Nanobody contacts on ribonuclease P protein component 4

A tryptophan set in a loop, among isoleucines and basic residues, is the most distinctive feature of this site on ribonuclease P protein component 4 from Nanoarchaeota. All structures and binding effects described here are computed predictions rather than measurements.

Target: MKQKKSKYIYDNIAIDRIRYLYKLSIENIDNIDLSRRYIFILWKIKNKARIRLPDDIRNKFCKRCYTPWIIGKTLRIRIRKGRIIYSCLYCGKVKRFIIRKNLKNI

Starting nanobody: QVQLVESGGGLVQPGRSLRLSCAASGYTFRYAAMAWYRQAPGKQRELVASITSDGDTNYADSVKGRFTISRDNGKNTVYLQMNSLKPEDTAVYYCNVGGNFYWGQGTQVTVSS

The predicted pose of the binder on its target:
Amino acid sequence: MKQKKSKYIYDNIAIDRIRYLYKLSIENIDNIDLSRRYIFILWKIKNKARIRLPDDIRNKFCKRCYTPWIIGKTLRIRIRKGRIIYSCLYCGKVKRFIIRKNLKNI
Amino acid sequence: QVQLVESGGGLVQPGRSLRLSCAASGYTFRYAAMAWYRQAPGKQRELVASITSDGDTNYADSVKGRFTISRDNGKNTVYLQMNSLKPEDTAVYYCNVGGNFYWGQGTQVTVSS
Repeated sequence: MKQKKSKYIYDNIAIDRIRYLYKLSIENIDNIDLSRRYIFILWKIKNKARIRLPDDIRNKFCKRCYTPWIIGKTLRIRIRKGRIIYSCLYCGKVKRFIIRKNLKNI
Repeated sequence: QVQLVESGGGLVQPGRSLRLSCAASGYTFRYAAMAWYRQAPGKQRELVASITSDGDTNYADSVKGRFTISRDNGKNTVYLQMNSLKPEDTAVYYCNVGGNFYWGQGTQVTVSS
């Protein structure tokens, strides 16, 4: 296993690649198959490096079909019965979570 | 790229009013529910008010009857009208889309004699 200093460097390289791939996925949203492939690749990098996705990316794509989420194009966000509902407009997956009155880690 | 830009904060005396605005860009505004949160020093960020795409509203008990959230889909803007301000309303106010989807940078509201 590499030393802690070496892993820090490799994790930062992986995070830089993840951010670049996310940017490419958004830039190529009109070619949805290419856009989804960029998300799939960044997901693979995250798993191989055993790192957490940056918070600003982590919930910005569909985990079923790897479509990056752009509100109005690939995502609709509604509130029903005290829950926030993300609907992926590409594959139809629905993600529901409770509206949090207080946010601990903001 | 999504951007949420809050404005309208400031220093005011108790009992006065302020109107916050949040200008949204980079997405189709009518496709997402929006909210205002606030965070006072040393406290957790708390939900103040939310508004659906269809205009349905919800409020924290501490602000109900004093604050009004609204949206103007033609201007891609959400508003928070804050009446009868109290010192306990002092906080940084954040515009939010979709729960944890995007956050603004915040605008300071200070209510003090």

Numbering runs sequentially along each chain, not by an antibody scheme. Substitutions are always in the binder, and the residues they contact belong to the target. Each candidate is compared with the parent, the best design so far, and replaces it only by improving on it.

1. Y31S and A32F alter CDR1, and T52I alters CDR2. Y31 lies against target I71, G72 and R76 and pairs its backbone with I77; A32 touches I71 and I77, and T52 touches I79. The change is predicted to hurt binding badly. No reliable pose emerges, so explanations are inferences: serine gives up aromatic surface, and phenylalanine may overfill alanine's space.

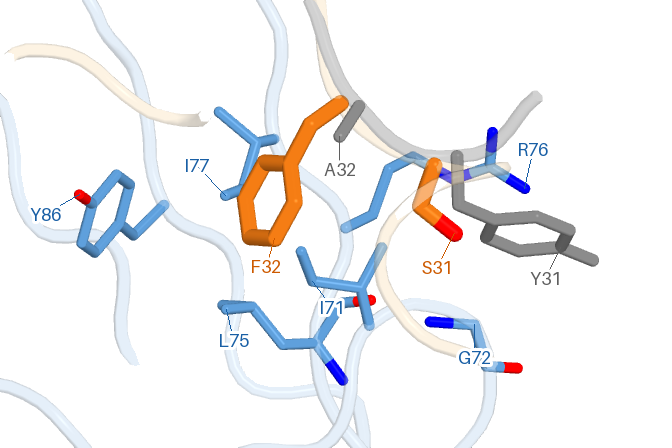
Y31S and A32F overlaid on the parent's pose near target I71, R76 and I77, with old side chains gray, new ones orange and target residues blue. Throughout, dashed lines are the polar contacts of just the one model drawn; the text follows the consensus of the predictions, so the two can differ.

2. T28S and Y31P in CDR1 accompany N58D in CDR2. T28 makes a backbone hydrogen bond with target I71, as Y31 does with I77; N58 has no steady partner. The predicted outcome for target engagement is a large loss. The pose is uncertain, but proline lacks an amide hydrogen and could disrupt backbone pairing.

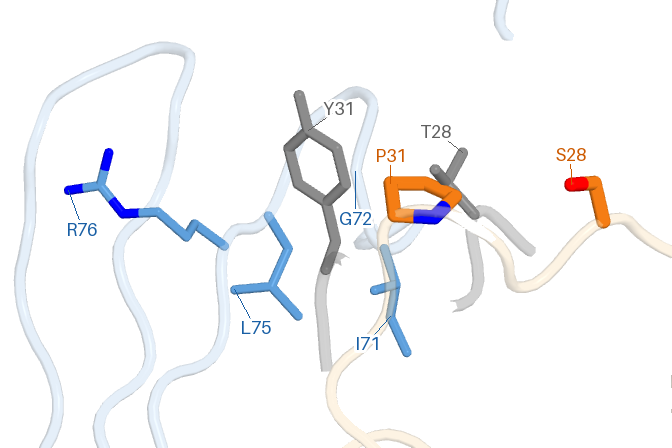
Y31P and T28S near target I71, G72 and R76.

3. T28L replaces the threonine bonded to target I71, while G99V replaces a CDR3 glycine that grazes I84. Put simply, this binder is expected to stick far less tightly. With no dependable placement, contacts cannot explain why, though branched valine might restrict CDR3's backbone.

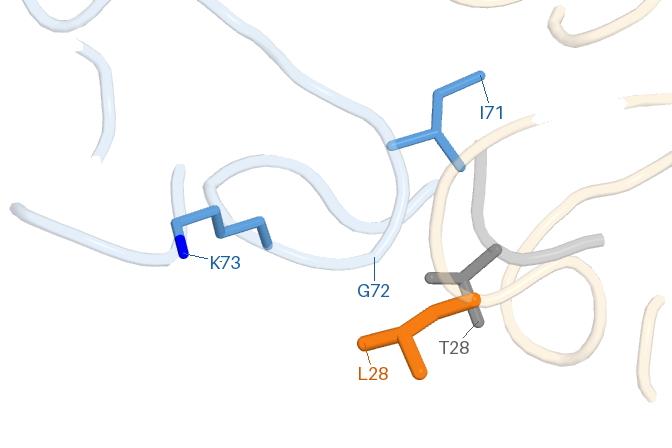
T28L beside target I71, G72 and K73.

4. T28I and Y31L revisit CDR1's contacts around target I71 and I77. They come with F101L in CDR3, where phenylalanine nestles among K60, W69, I71, L75, I77 and Y86 and bonds to K60 through its backbone. In the model, this variant seems a much weaker binder. Its position is unresolved; leucines may cover these surfaces less well than rings.

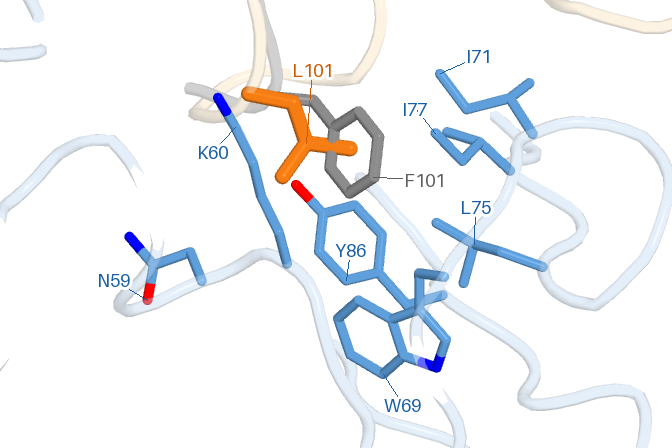
F101L among target K60, W69, I71 and Y86.

5. A33T, S53V and Y102H span all three CDRs. A33 pairs its backbone with target I77 and touches I79, S53 brushes I77, and Y102 rests on K60. Per the model, the set probably impairs recognition severely. No clear pose results, but added branching might crowd the target's strand.

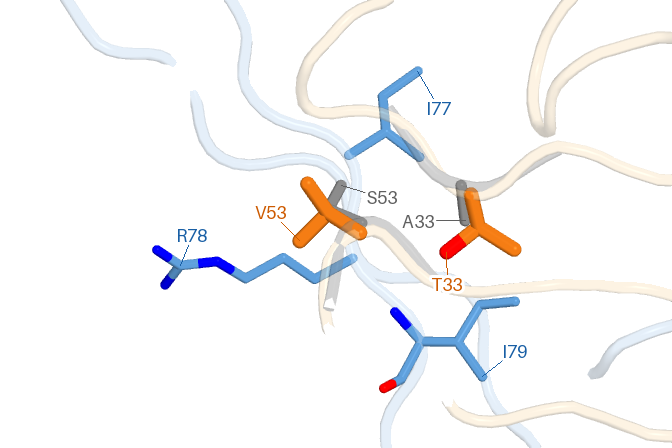
A33T and S53V overlaid on the parent's pose beside target I77, R78 and I79.

6. Y27F in CDR1 joins N100D and Y102F in CDR3. Y27 touches target I71, N100 skims Y86 and L103, and Y102 meets K60. The change is predicted to hurt binding, plainly though less drastically. The complex is poorly defined, and contacts do not explain the cost of these conservative substitutions.

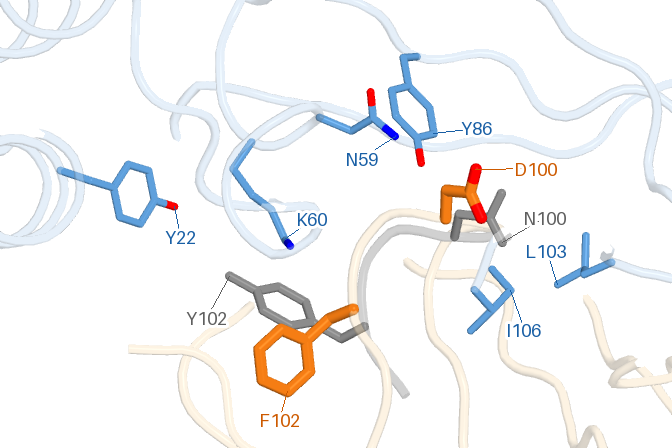
N100D and Y102F near target K60, Y86 and L103.

7. A32G removes a methyl touching target I71 and I77, and F101Y adds a hydroxyl to the ring beside W69. The computed outcome is a large loss of engagement. No trustworthy pose appears; glycine may loosen CDR1, or the hydroxyl may be buried without a partner.

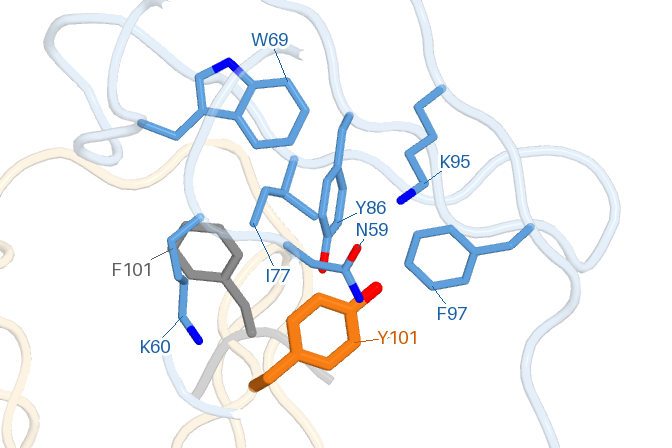
F101Y overlaid on the parent's pose near target K60, W69 and Y86.

8. F101L and Y102L replace neighbouring CDR3 rings, one in the target's W69 pocket and one against K60. Put simply, the predicted grip is far weaker. The binder has no settled placement, suggesting that hydrophobicity without the rings' shape is insufficient here.

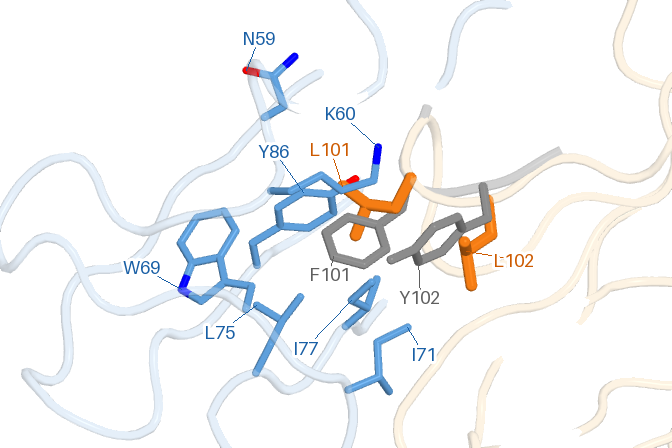
F101L and Y102L overlaid on the parent's pose near target K60, W69 and Y86.

9. A33M and G98W enlarge two small residues. A33 adjoins target I77 and I79, while G98 in CDR3 hydrogen-bonds through its backbone to Y86. The modelled variant appears to bind much more weakly. Its pose is unreliable, plausibly because close backbone contacts leave little room for bulk.

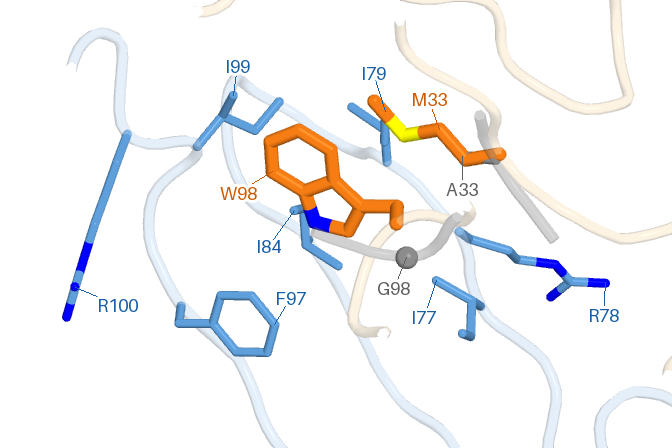
G98W and A33M overlaid on the parent's pose near target I77, I79 and I84.

10. A33M, beside target I77 and I79, now accompanies F101Q at the W69 pocket and Y102D by K60. Per the model, recognition probably suffers greatly. No convincing complex forms. Polar glutamine likely suits the greasy pocket poorly, whatever attraction aspartate offers the lysine.

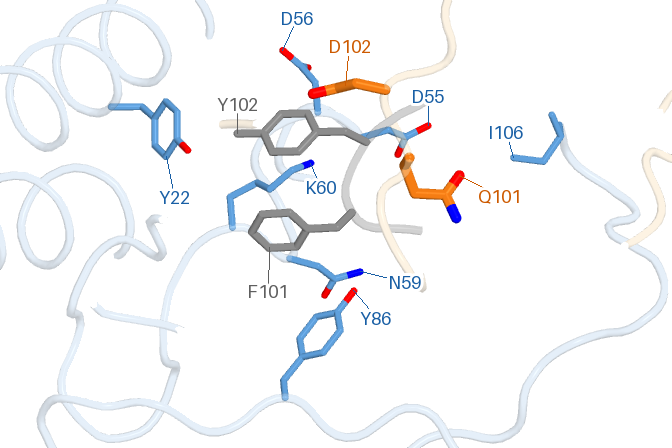
F101Q and Y102D overlaid on the parent's pose near target N59, K60 and Y86.

11. G98S and N100S change the glycine bonded to target Y86 and the asparagine lightly touching Y86 and L103. The change is expected to hurt binding heavily. The pose is again uncertain; position 98 may need glycine's compactness or backbone freedom.

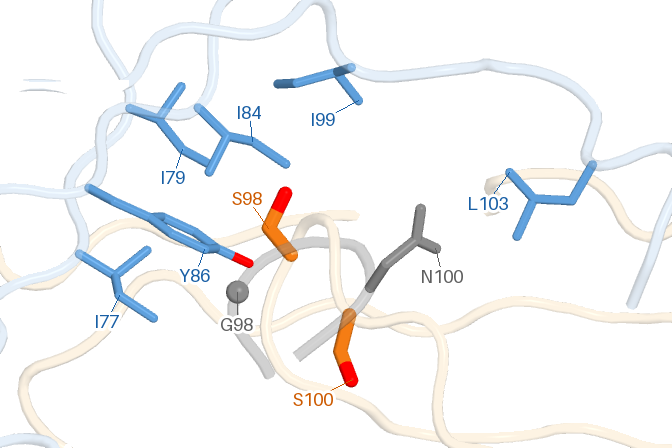
G98S and N100S overlaid on the parent's pose near target I84, Y86 and L103.

12. T52N, G99N and N100D replace residues that respectively touch target I79, graze I84, and skim Y86 and L103. The predicted outcome for engagement is a large improvement, making this the parent. N52 keeps the I79 contact and hydrogen-bonds to its backbone. N99 lies against target I84, F97 and R100, bonding to R100's backbone, while D100 forms a salt bridge with that arginine. Binder L47 gains target I99, and Y102 leaves K60. The new polar contacts probably act together; N100D also appeared in candidate 6, so it guarantees nothing by itself.

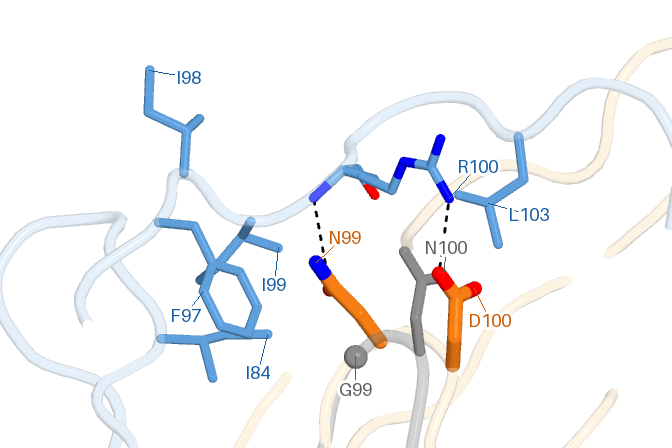
G99N and N100D with target I84, F97 and R100.

13. Y27Q and R30Q in CDR1 join S50K in CDR2. Y27 rests on target I71, while R30 and S50 only brush R76 and I79, respectively. Put simply, the binder is predicted to hold far less tightly. It lacks a reliable pose; losing a ring and bringing lysine toward a basic target could both contribute.

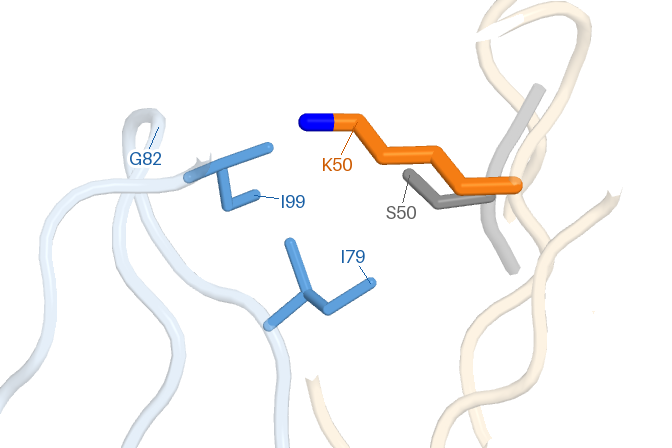
S50K near target I79, G82 and I99.

14. N58D changes a residue without steady contacts, while N99G and D100P replace those engaging target R100's backbone and charge. Modelled with the target, this variant looks much weaker. Its placement is unclear, but both side chains that held R100 are gone, a likely cause.

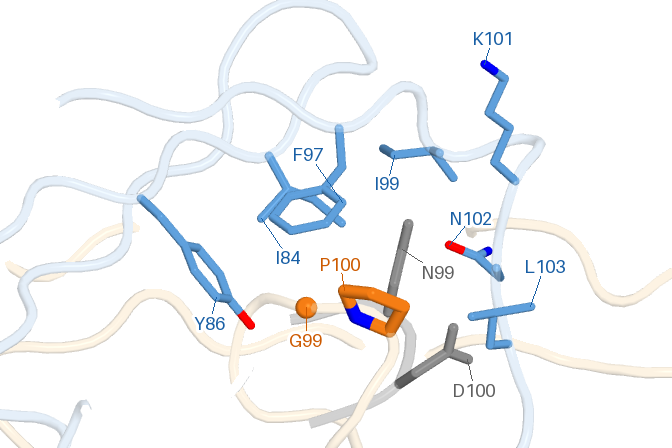
N99G and D100P near target I84, Y86 and L103.

15. Y27I and A32M alter two contacts with target I71, and F101L alters the ring beside W69 and Y86. Per the model, recognition is probably greatly impaired. No firm pose emerges. Every candidate carrying F101L has lost ground, consistent with a need for the ring, although none isolates it.

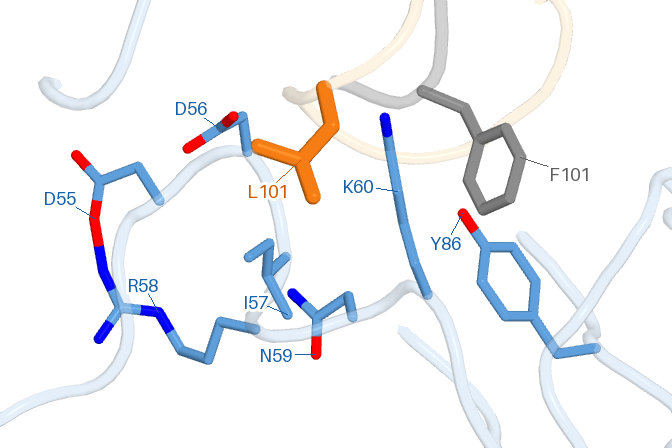
F101L near target N59, K60 and Y86.

16. A32G trims the contact with target I71, and F101I puts a branched chain into the W69 pocket. The change is predicted to hurt binding sharply. The complex is unresolved; both substitutions may leave hydrophobic space unfilled.

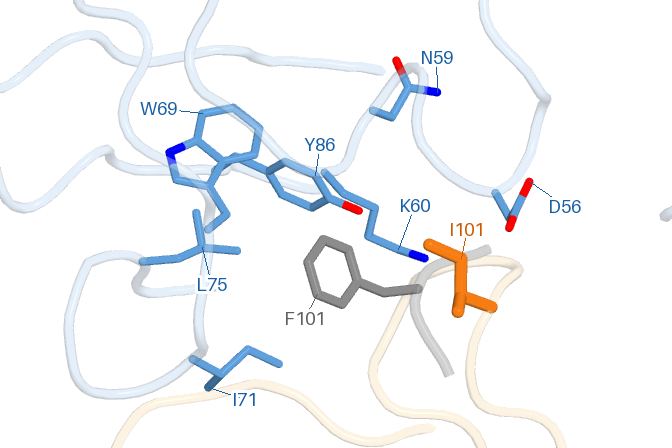
F101I overlaid on the parent's pose near target W69, I71 and Y86.

17. Y27F removes the hydroxyl from the ring on target I71, and S50N lengthens a residue that just reaches I79. The computed outcome is a clear improvement, and both substitutions enter the parent. F27 retains I71, while N50 sits more fully against I79. Binder A33 gains side-on contact with target I77, and L47 loses I99. A closer fit along the strand may explain the gain, though neither substitution is tested alone.

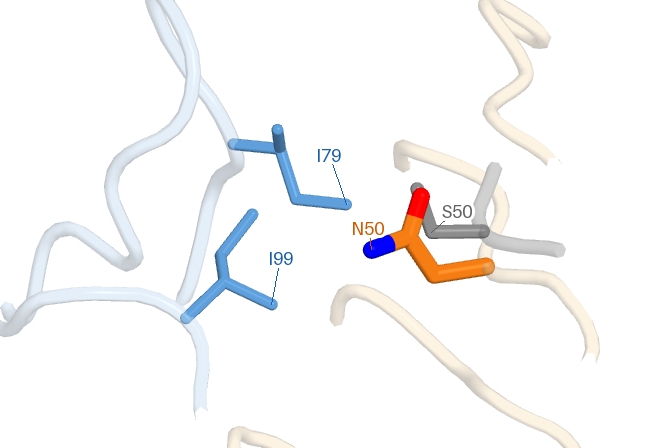
S50N beside target I79 and I99.

18. Y31R and A32M change CDR1, where Y31 now touches target G72, R76 and L89 and bonds to I77's backbone, and A32 touches I71. Put simply, the expected hold is far weaker. No dependable pose results; arginine may be repelled by R76, and methionine may crowd I71.

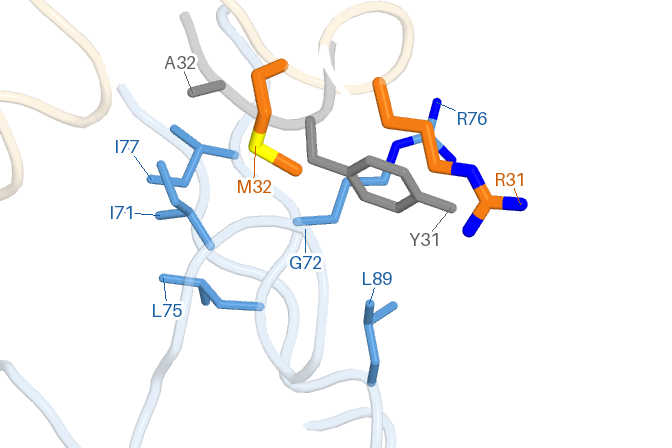
Y31R and A32M near target I71, R76 and L89.

Candidate 17 is the best overall, carrying Y27F, S50N, T52N, G99N and N100D. It has a confidently modelled interface and is predicted to bind far better than the start.

Final nanobody: QVQLVESGGGLVQPGRSLRLSCAASGFTFRYAAMAWYRQAPGKQRELVANINSDGDTNYADSVKGRFTISRDNGKNTVYLQMNSLKPEDTAVYYCNVGNDFYWGQGTQVTVSS

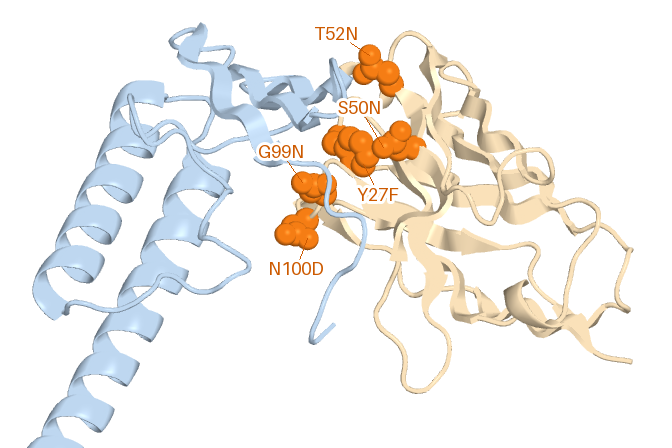
The final complex, with the target pale blue, the binder pale orange and side chains differing from the start as orange spheres.

The predictions favor phenylalanine at binder position 101, among target W69, I71, L75, I77 and Y86, and rings at 27 and 31. They favor small A32, A33 and G98, with backbone bonds from binder 28 to target I71, 31 and 33 to I77, and 98 to Y86. Asparagines at 50 and 52 suit target I79, while N99 and acidic D100 suit target R100. Framework residues Y37, Q39, Q44, R45, L47 and W103 hold the target's tail between R100 and I106.

The predictions argue against replacing F101, enlarging the small positions, placing proline at 31 or 100, or adding positive charge at 31 or 50. Because substitutions always came in groups, these preferences remain inferences about individual positions.